Variations on a minibinder for a Streptomyces MarR regulator

The target is a MarR family winged helix-turn-helix transcriptional regulator from Streptomyces.

Target sequence: MHYSHPDTELVQQPAGYWTWAAAHAILGNIHAALATVGLTQPQWWVLNQLADPDGTRTRRELTSLLHGYQNPGDRPIGEAVDILLALGFATETDSGTLGLTPAGRRHFERAGKVMDQLREQRHAGIPDEQYVQTLKVLQRFTHNTGGHAWHH

Starting binder sequence: GKPYTAESKLADEAILKHINEVERLLKSEGGNLSDDQIFGYLTKIVHYHFTYEKRGVEYSEEFKKRARDFLDMLIEKYPDIKEQLEEVKKLF

All structures and outcomes here come from computational predictions of the interface, not from measurements.

1. Q: In the binder's fourth helix, Gln84 rests against the target's Leu87 and Phe89. What does Q84N do? A: The candidate outperforms the starting design in silico and becomes the current lead. Asn84 hydrogen bonds to the backbone of target Leu87 and Gly88, while binder Glu87 gains contact with target Gly88, and binder Val88 with target Leu87. The shorter amide probably suits the backbone exposed where the target's helix ends, letting neighboring residues settle closer.

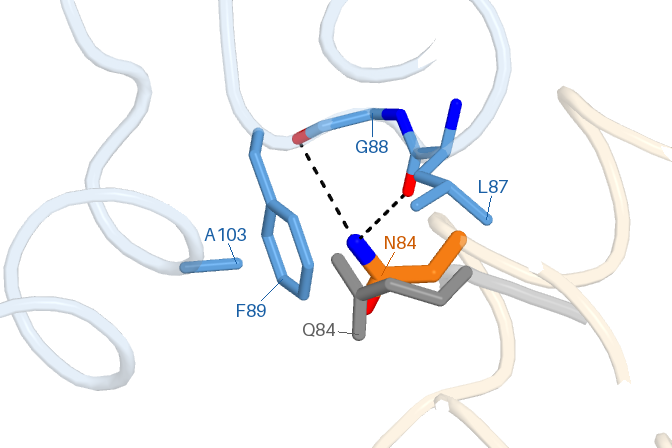
Q84N beside target Leu87, Gly88 and Phe89, with the old side chain in gray, the new one in orange and target residues in blue. Throughout, dashed lines are the polar contacts of just the one model drawn; the description keeps to bonds found in a majority of the models.

2. Q: Binder Val88, also in the fourth helix, touches target Leu87 and shares a backbone hydrogen bond with target Ala86. How does V88N fare? A: It underperforms the current lead by a wide margin. No reliable bound arrangement is predicted, so there are no new contacts to read. A polar amide may be a poor substitute for valine against a greasy leucine.

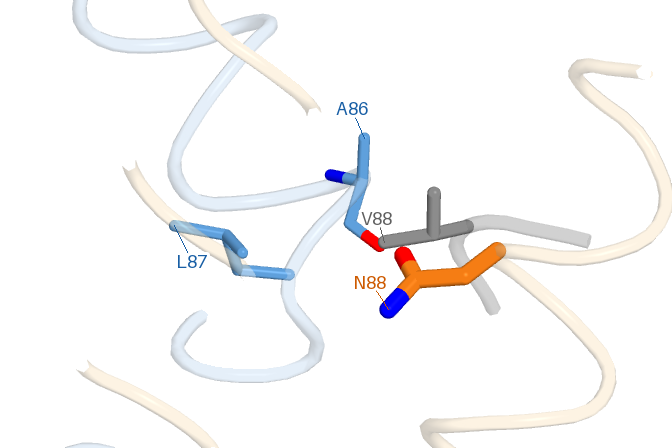
V88N with target Ala86 and Leu87.

3. Q: Leu42 reaches target Leu87 from the binder's second helix. What happens with L42F? A: This candidate heavily underperforms in silico, and Leu42 stays. The prediction cannot place the binder with confidence. Phenylalanine is still hydrophobic, so the trouble may be fitting its larger, rigid ring.

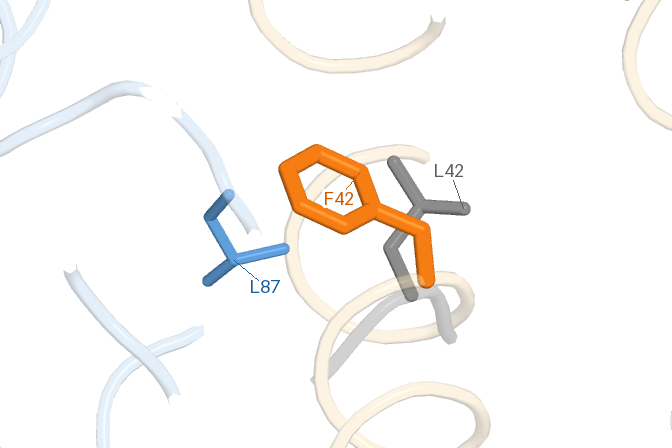
L42F overlaid on the earlier design's pose, next to target Leu87.

4. Q: The next binder residue, Thr43, hydrogen bonds to the backbone of Gly38 in a target loop. What comes of T43E? A: It strongly outperforms the current lead in silico and is carried forward alongside Q84N. Binder Glu43 lies against target Gln43, hydrogen bonds to it and also touches target Leu87, which binder Leu42 no longer contacts. Glutamate's length likely lets its tip reach a new polar partner while its stem covers nonpolar surface.

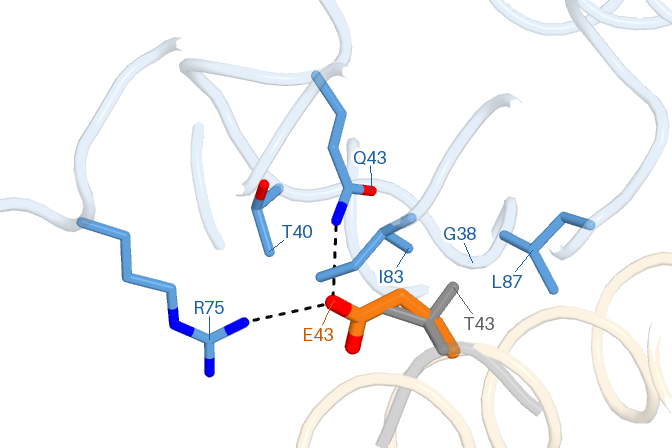
T43E among target Gly38, Gln43, Arg75 and Leu87.

5. Q: Binder Glu43 now engages target Gln43 and Leu87, and a turn along the helix, binder His47 leans on and hydrogen bonds to target Arg75. How does E43T+H47Q compare? A: The pair underperforms, and neither change is kept. Thr43 touches target Ile83, and Gln47 stays against Arg75 without the hydrogen bond. Binder Leu42 regains target Leu87, but binder Phe50 loses target Ile83 and Asn84 loses its bond to target Gly88. Given the previous candidate, removing the glutamate is a likely cost, though the effect of H47Q alone is unclear.

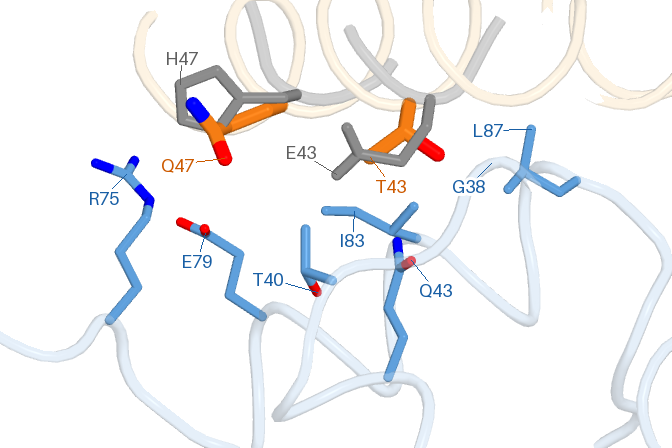
E43T+H47Q with target Gln43, Arg75, Glu79 and Ile83.

6. Q: Phe39, in the binder's second helix, sits against target Phe89 and His107, while binder Val88 meets target Ala86 and Leu87. What is the effect of F39I+V88Y? A: The candidate underperforms severely in silico and is set aside. Its placement on the target is too uncertain to interpret. Losing a ring at position 39, adding one at position 88, or both could spoil the fit.

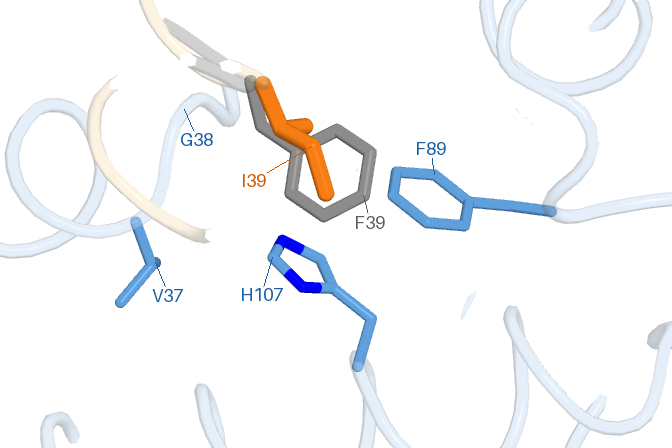
F39I overlaid on the earlier design's pose, near target Val37, Phe89 and His107.

7. Q: What about V88F alone, where the binder's valine touches target Leu87 and bonds through its backbone to target Ala86? A: By a large margin, it underperforms the current lead. Phe88 preserves those contacts, and the only loss is binder Glu43's packing against target Gln43, so the contacts explain little of the drop. One possibility is that the bulky ring nudges the binder out of position. Val88 stays.

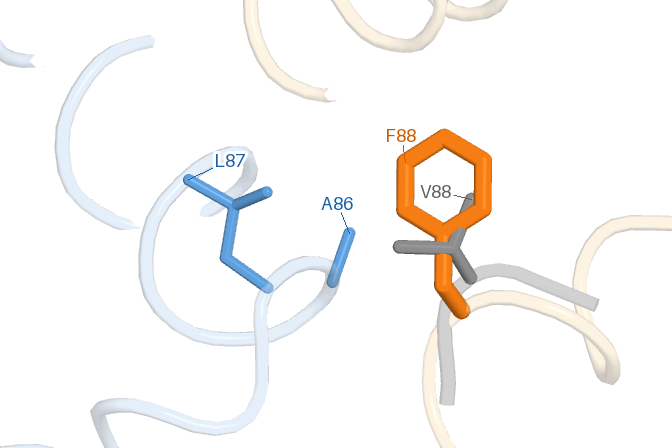
V88F beside target Ala86 and Leu87.

8. Q: Lys54, farther along the binder's second helix, forms a salt bridge with target Glu79. Where does K54H land? A: It comes out about level in silico, and the current lead keeps its lysine. His54 makes no consistent contact with the target. The salt bridge apparently adds little, as is common for charge pairs exposed to water.

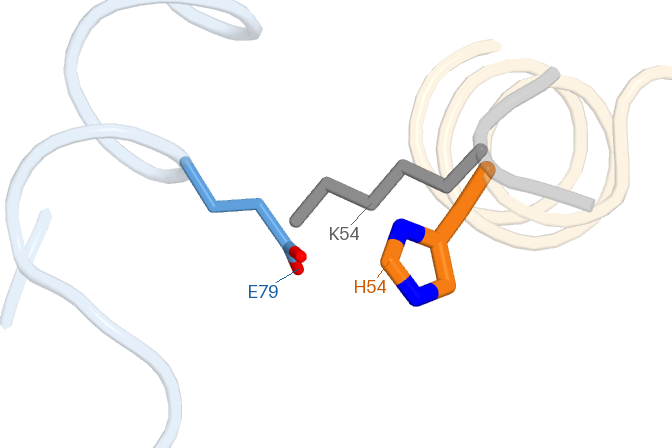
K54H with target Glu79.

9. Q: In the binder's fourth helix, Asn84 hydrogen bonds to the backbone of target Leu87 and Gly88, and Leu91 rests on target Ala86. What does N84Y+L91I do? A: It greatly underperforms and is dropped. The prediction yields no trustworthy complex. Tyrosine probably cannot reproduce asparagine's short reach to the backbone, but isoleucine's different branching could also contribute.

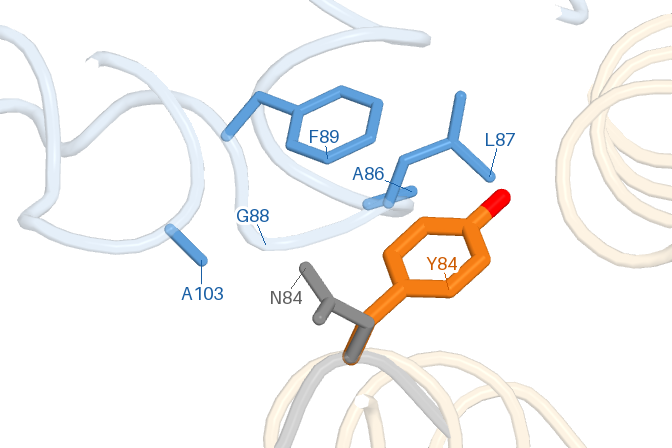
N84Y overlaid on the earlier design's pose, by target Leu87, Gly88 and Phe89.

10. Q: Binder Phe39 lies against the rings of target Phe89 and His107. How does F39M fare? A: Methionine underperforms in silico, so phenylalanine remains. Met39 touches Phe89 but not His107, and binder Asn84 loses its hydrogen bond to target Gly88. A flexible chain seems to fill this aromatic patch less well than a broad, flat ring.

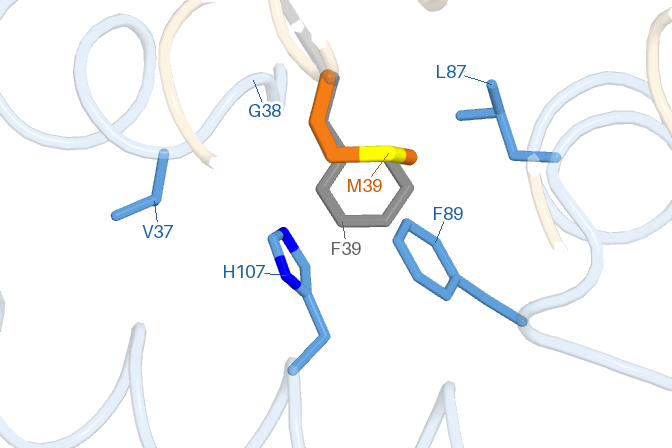
F39M near target Val37, Phe89 and His107.

11. Q: While binder Phe39 meets target Phe89 and His107, Phe50 on the same binder helix covers target Asp82, Ile83 and Ala86. What follows from F39I+F50Y? A: This pair underperforms the current lead by a long way and is not kept. Ile39 still reaches Phe89 and His107, but Tyr50 retains only Asp82, and binder Asn84's bond to target Gly88 is lost. The added hydroxyl may pull the ring off the nonpolar surface, or isoleucine may fit less snugly. Neither change is tested alone.

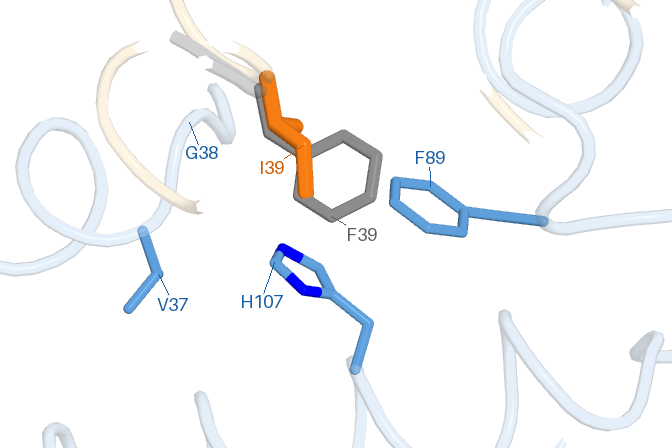
F39I with target Val37, Gly38, Phe89 and His107.

12. Q: Glu87, in the binder's fourth helix, touches Gly88 in a target loop. What happens with E87M? A: The result is essentially a tie in silico, leaving the current lead in place. Met87 touches the same glycine, which suggests that this contact does not depend on a negative charge.

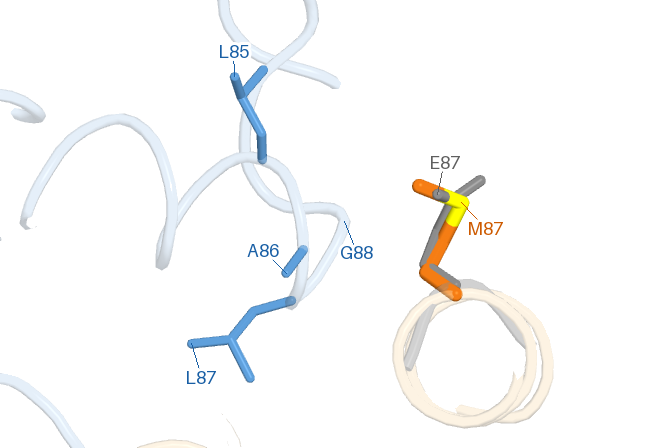
E87M alongside target Leu85, Ala86, Leu87 and Gly88.

13. Q: Val46, in the binder's second helix, contacts target Ile83 and Ala86, and binder Glu87 still lies against target Gly88. How does V46A+E87Q compare? A: It outperforms the current lead in silico and takes its place. Ala46 keeps only Ile83, while Gln87 reaches target Ala86 as well as Gly88. Binder Glu43 no longer touches target Leu87. A smaller side chain on one helix and a neutral one on the other may seat the binder more comfortably around Ala86, but the credit belongs to the pair.

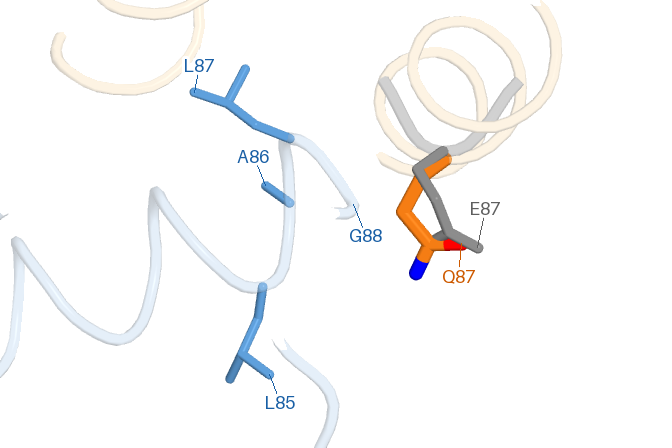
E87Q alongside target Leu85, Ala86, Leu87 and Gly88.

14. Q: Binder Phe50 spans Asp82, Ile83 and Ala86 on a target helix. What is the effect of F50H? A: The candidate underperforms, and Phe50 is retained. His50 touches target Glu79 and Asp82 and hydrogen bonds to the latter, leaving Ile83 and Ala86. Binder Gln87 also loses Ala86, although binder Asp36 and Glu43 gain packing against target Arg110 and Leu87, respectively. The new polar contact probably fails to repay the lost hydrophobic cover.

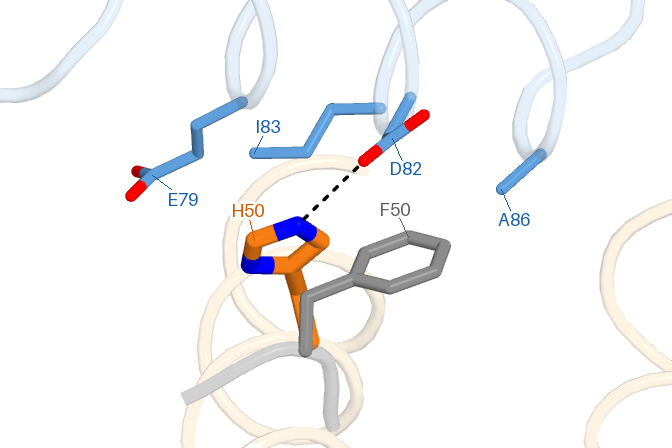
F50H with target Glu79, Asp82, Ile83 and Ala86.

15. Q: In the binder's second helix, Gly40 only grazes target Gly38, and Ala46 sits against target Ile83. What comes of G40H+A46I? A: In silico it underperforms sharply, and the current lead stands. His40 hydrogen bonds to the backbone of target Ala35, Ile46 touches target Ile83, Ala86 and Leu87, and binder Leu42 regains target Leu87. These added contacts do not explain the result. Either larger side chain might crowd a place where the proteins need to sit close together.

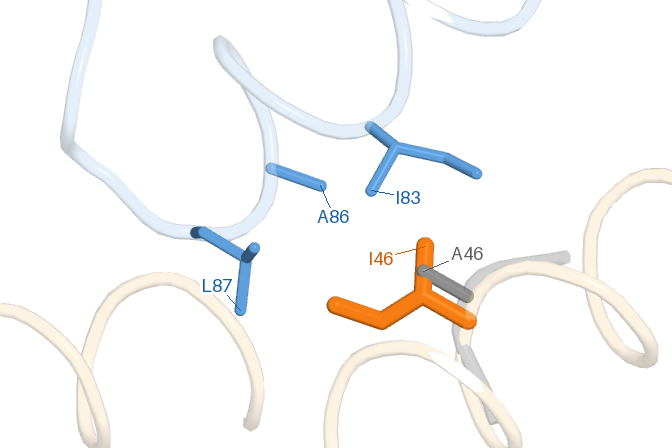
A46I beside target Ile83, Ala86 and Leu87.

The best design overall is candidate 13, which carries T43E+V46A+Q84N+E87Q. It far outperforms the starting design in silico, and its interface is predicted with confidence.

Final binder sequence: GKPYTAESKLADEAILKHINEVERLLKSEGGNLSDDQIFGYLEKIAHYHFTYEKRGVEYSEEFKKRARDFLDMLIEKYPDIKENLEQVKKLF

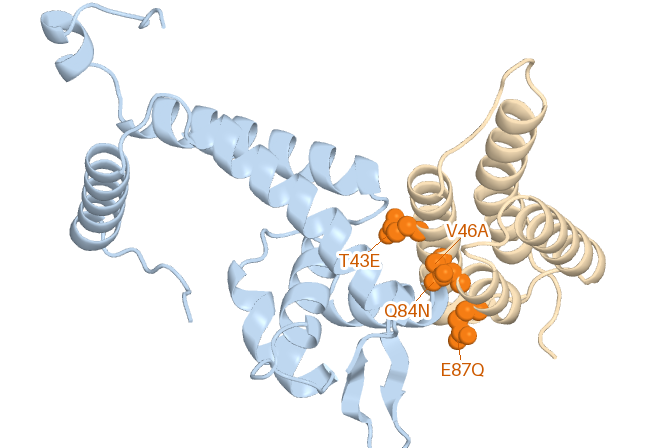
The whole final complex, with the target in pale blue, the binder in pale orange and side chains that differ from the start as orange spheres.

The predictions favor a binder that lays its second and fourth helices around the target's nonpolar Ile83, Ala86, Leu87 and Phe89. On the second helix, they favor phenylalanine at position 39, against target Phe89 and His107, and at position 50, across target Asp82, Ile83 and Ala86. Position 43 does best with the long, acidic glutamate, which in the final model hydrogen bonds to target Gln43 and forms a salt bridge with target Arg75. Binder Asp36 pairs with target Arg110, and binder His47 hydrogen bonds to target Glu79, though neither is varied alone.

On the fourth helix, the predictions favor a short amide at position 84 to bond with the backbone of target Leu87, and a compact hydrophobic valine at position 88 to rest against that same leucine, with binder Leu91 covering target Ala86. Binder Ala46 and Gln87 are favored as a pair, while the charges at binder positions 54 and 87 appear dispensable.

The changes to avoid, by these predictions, are a bulky ring at binder position 42 or 88, a polar side chain at 88, replacement of either interface phenylalanine, and added bulk at 40 and 46 together. For predicted binding to this surface, how well a side chain fits seems to matter more than how much it touches.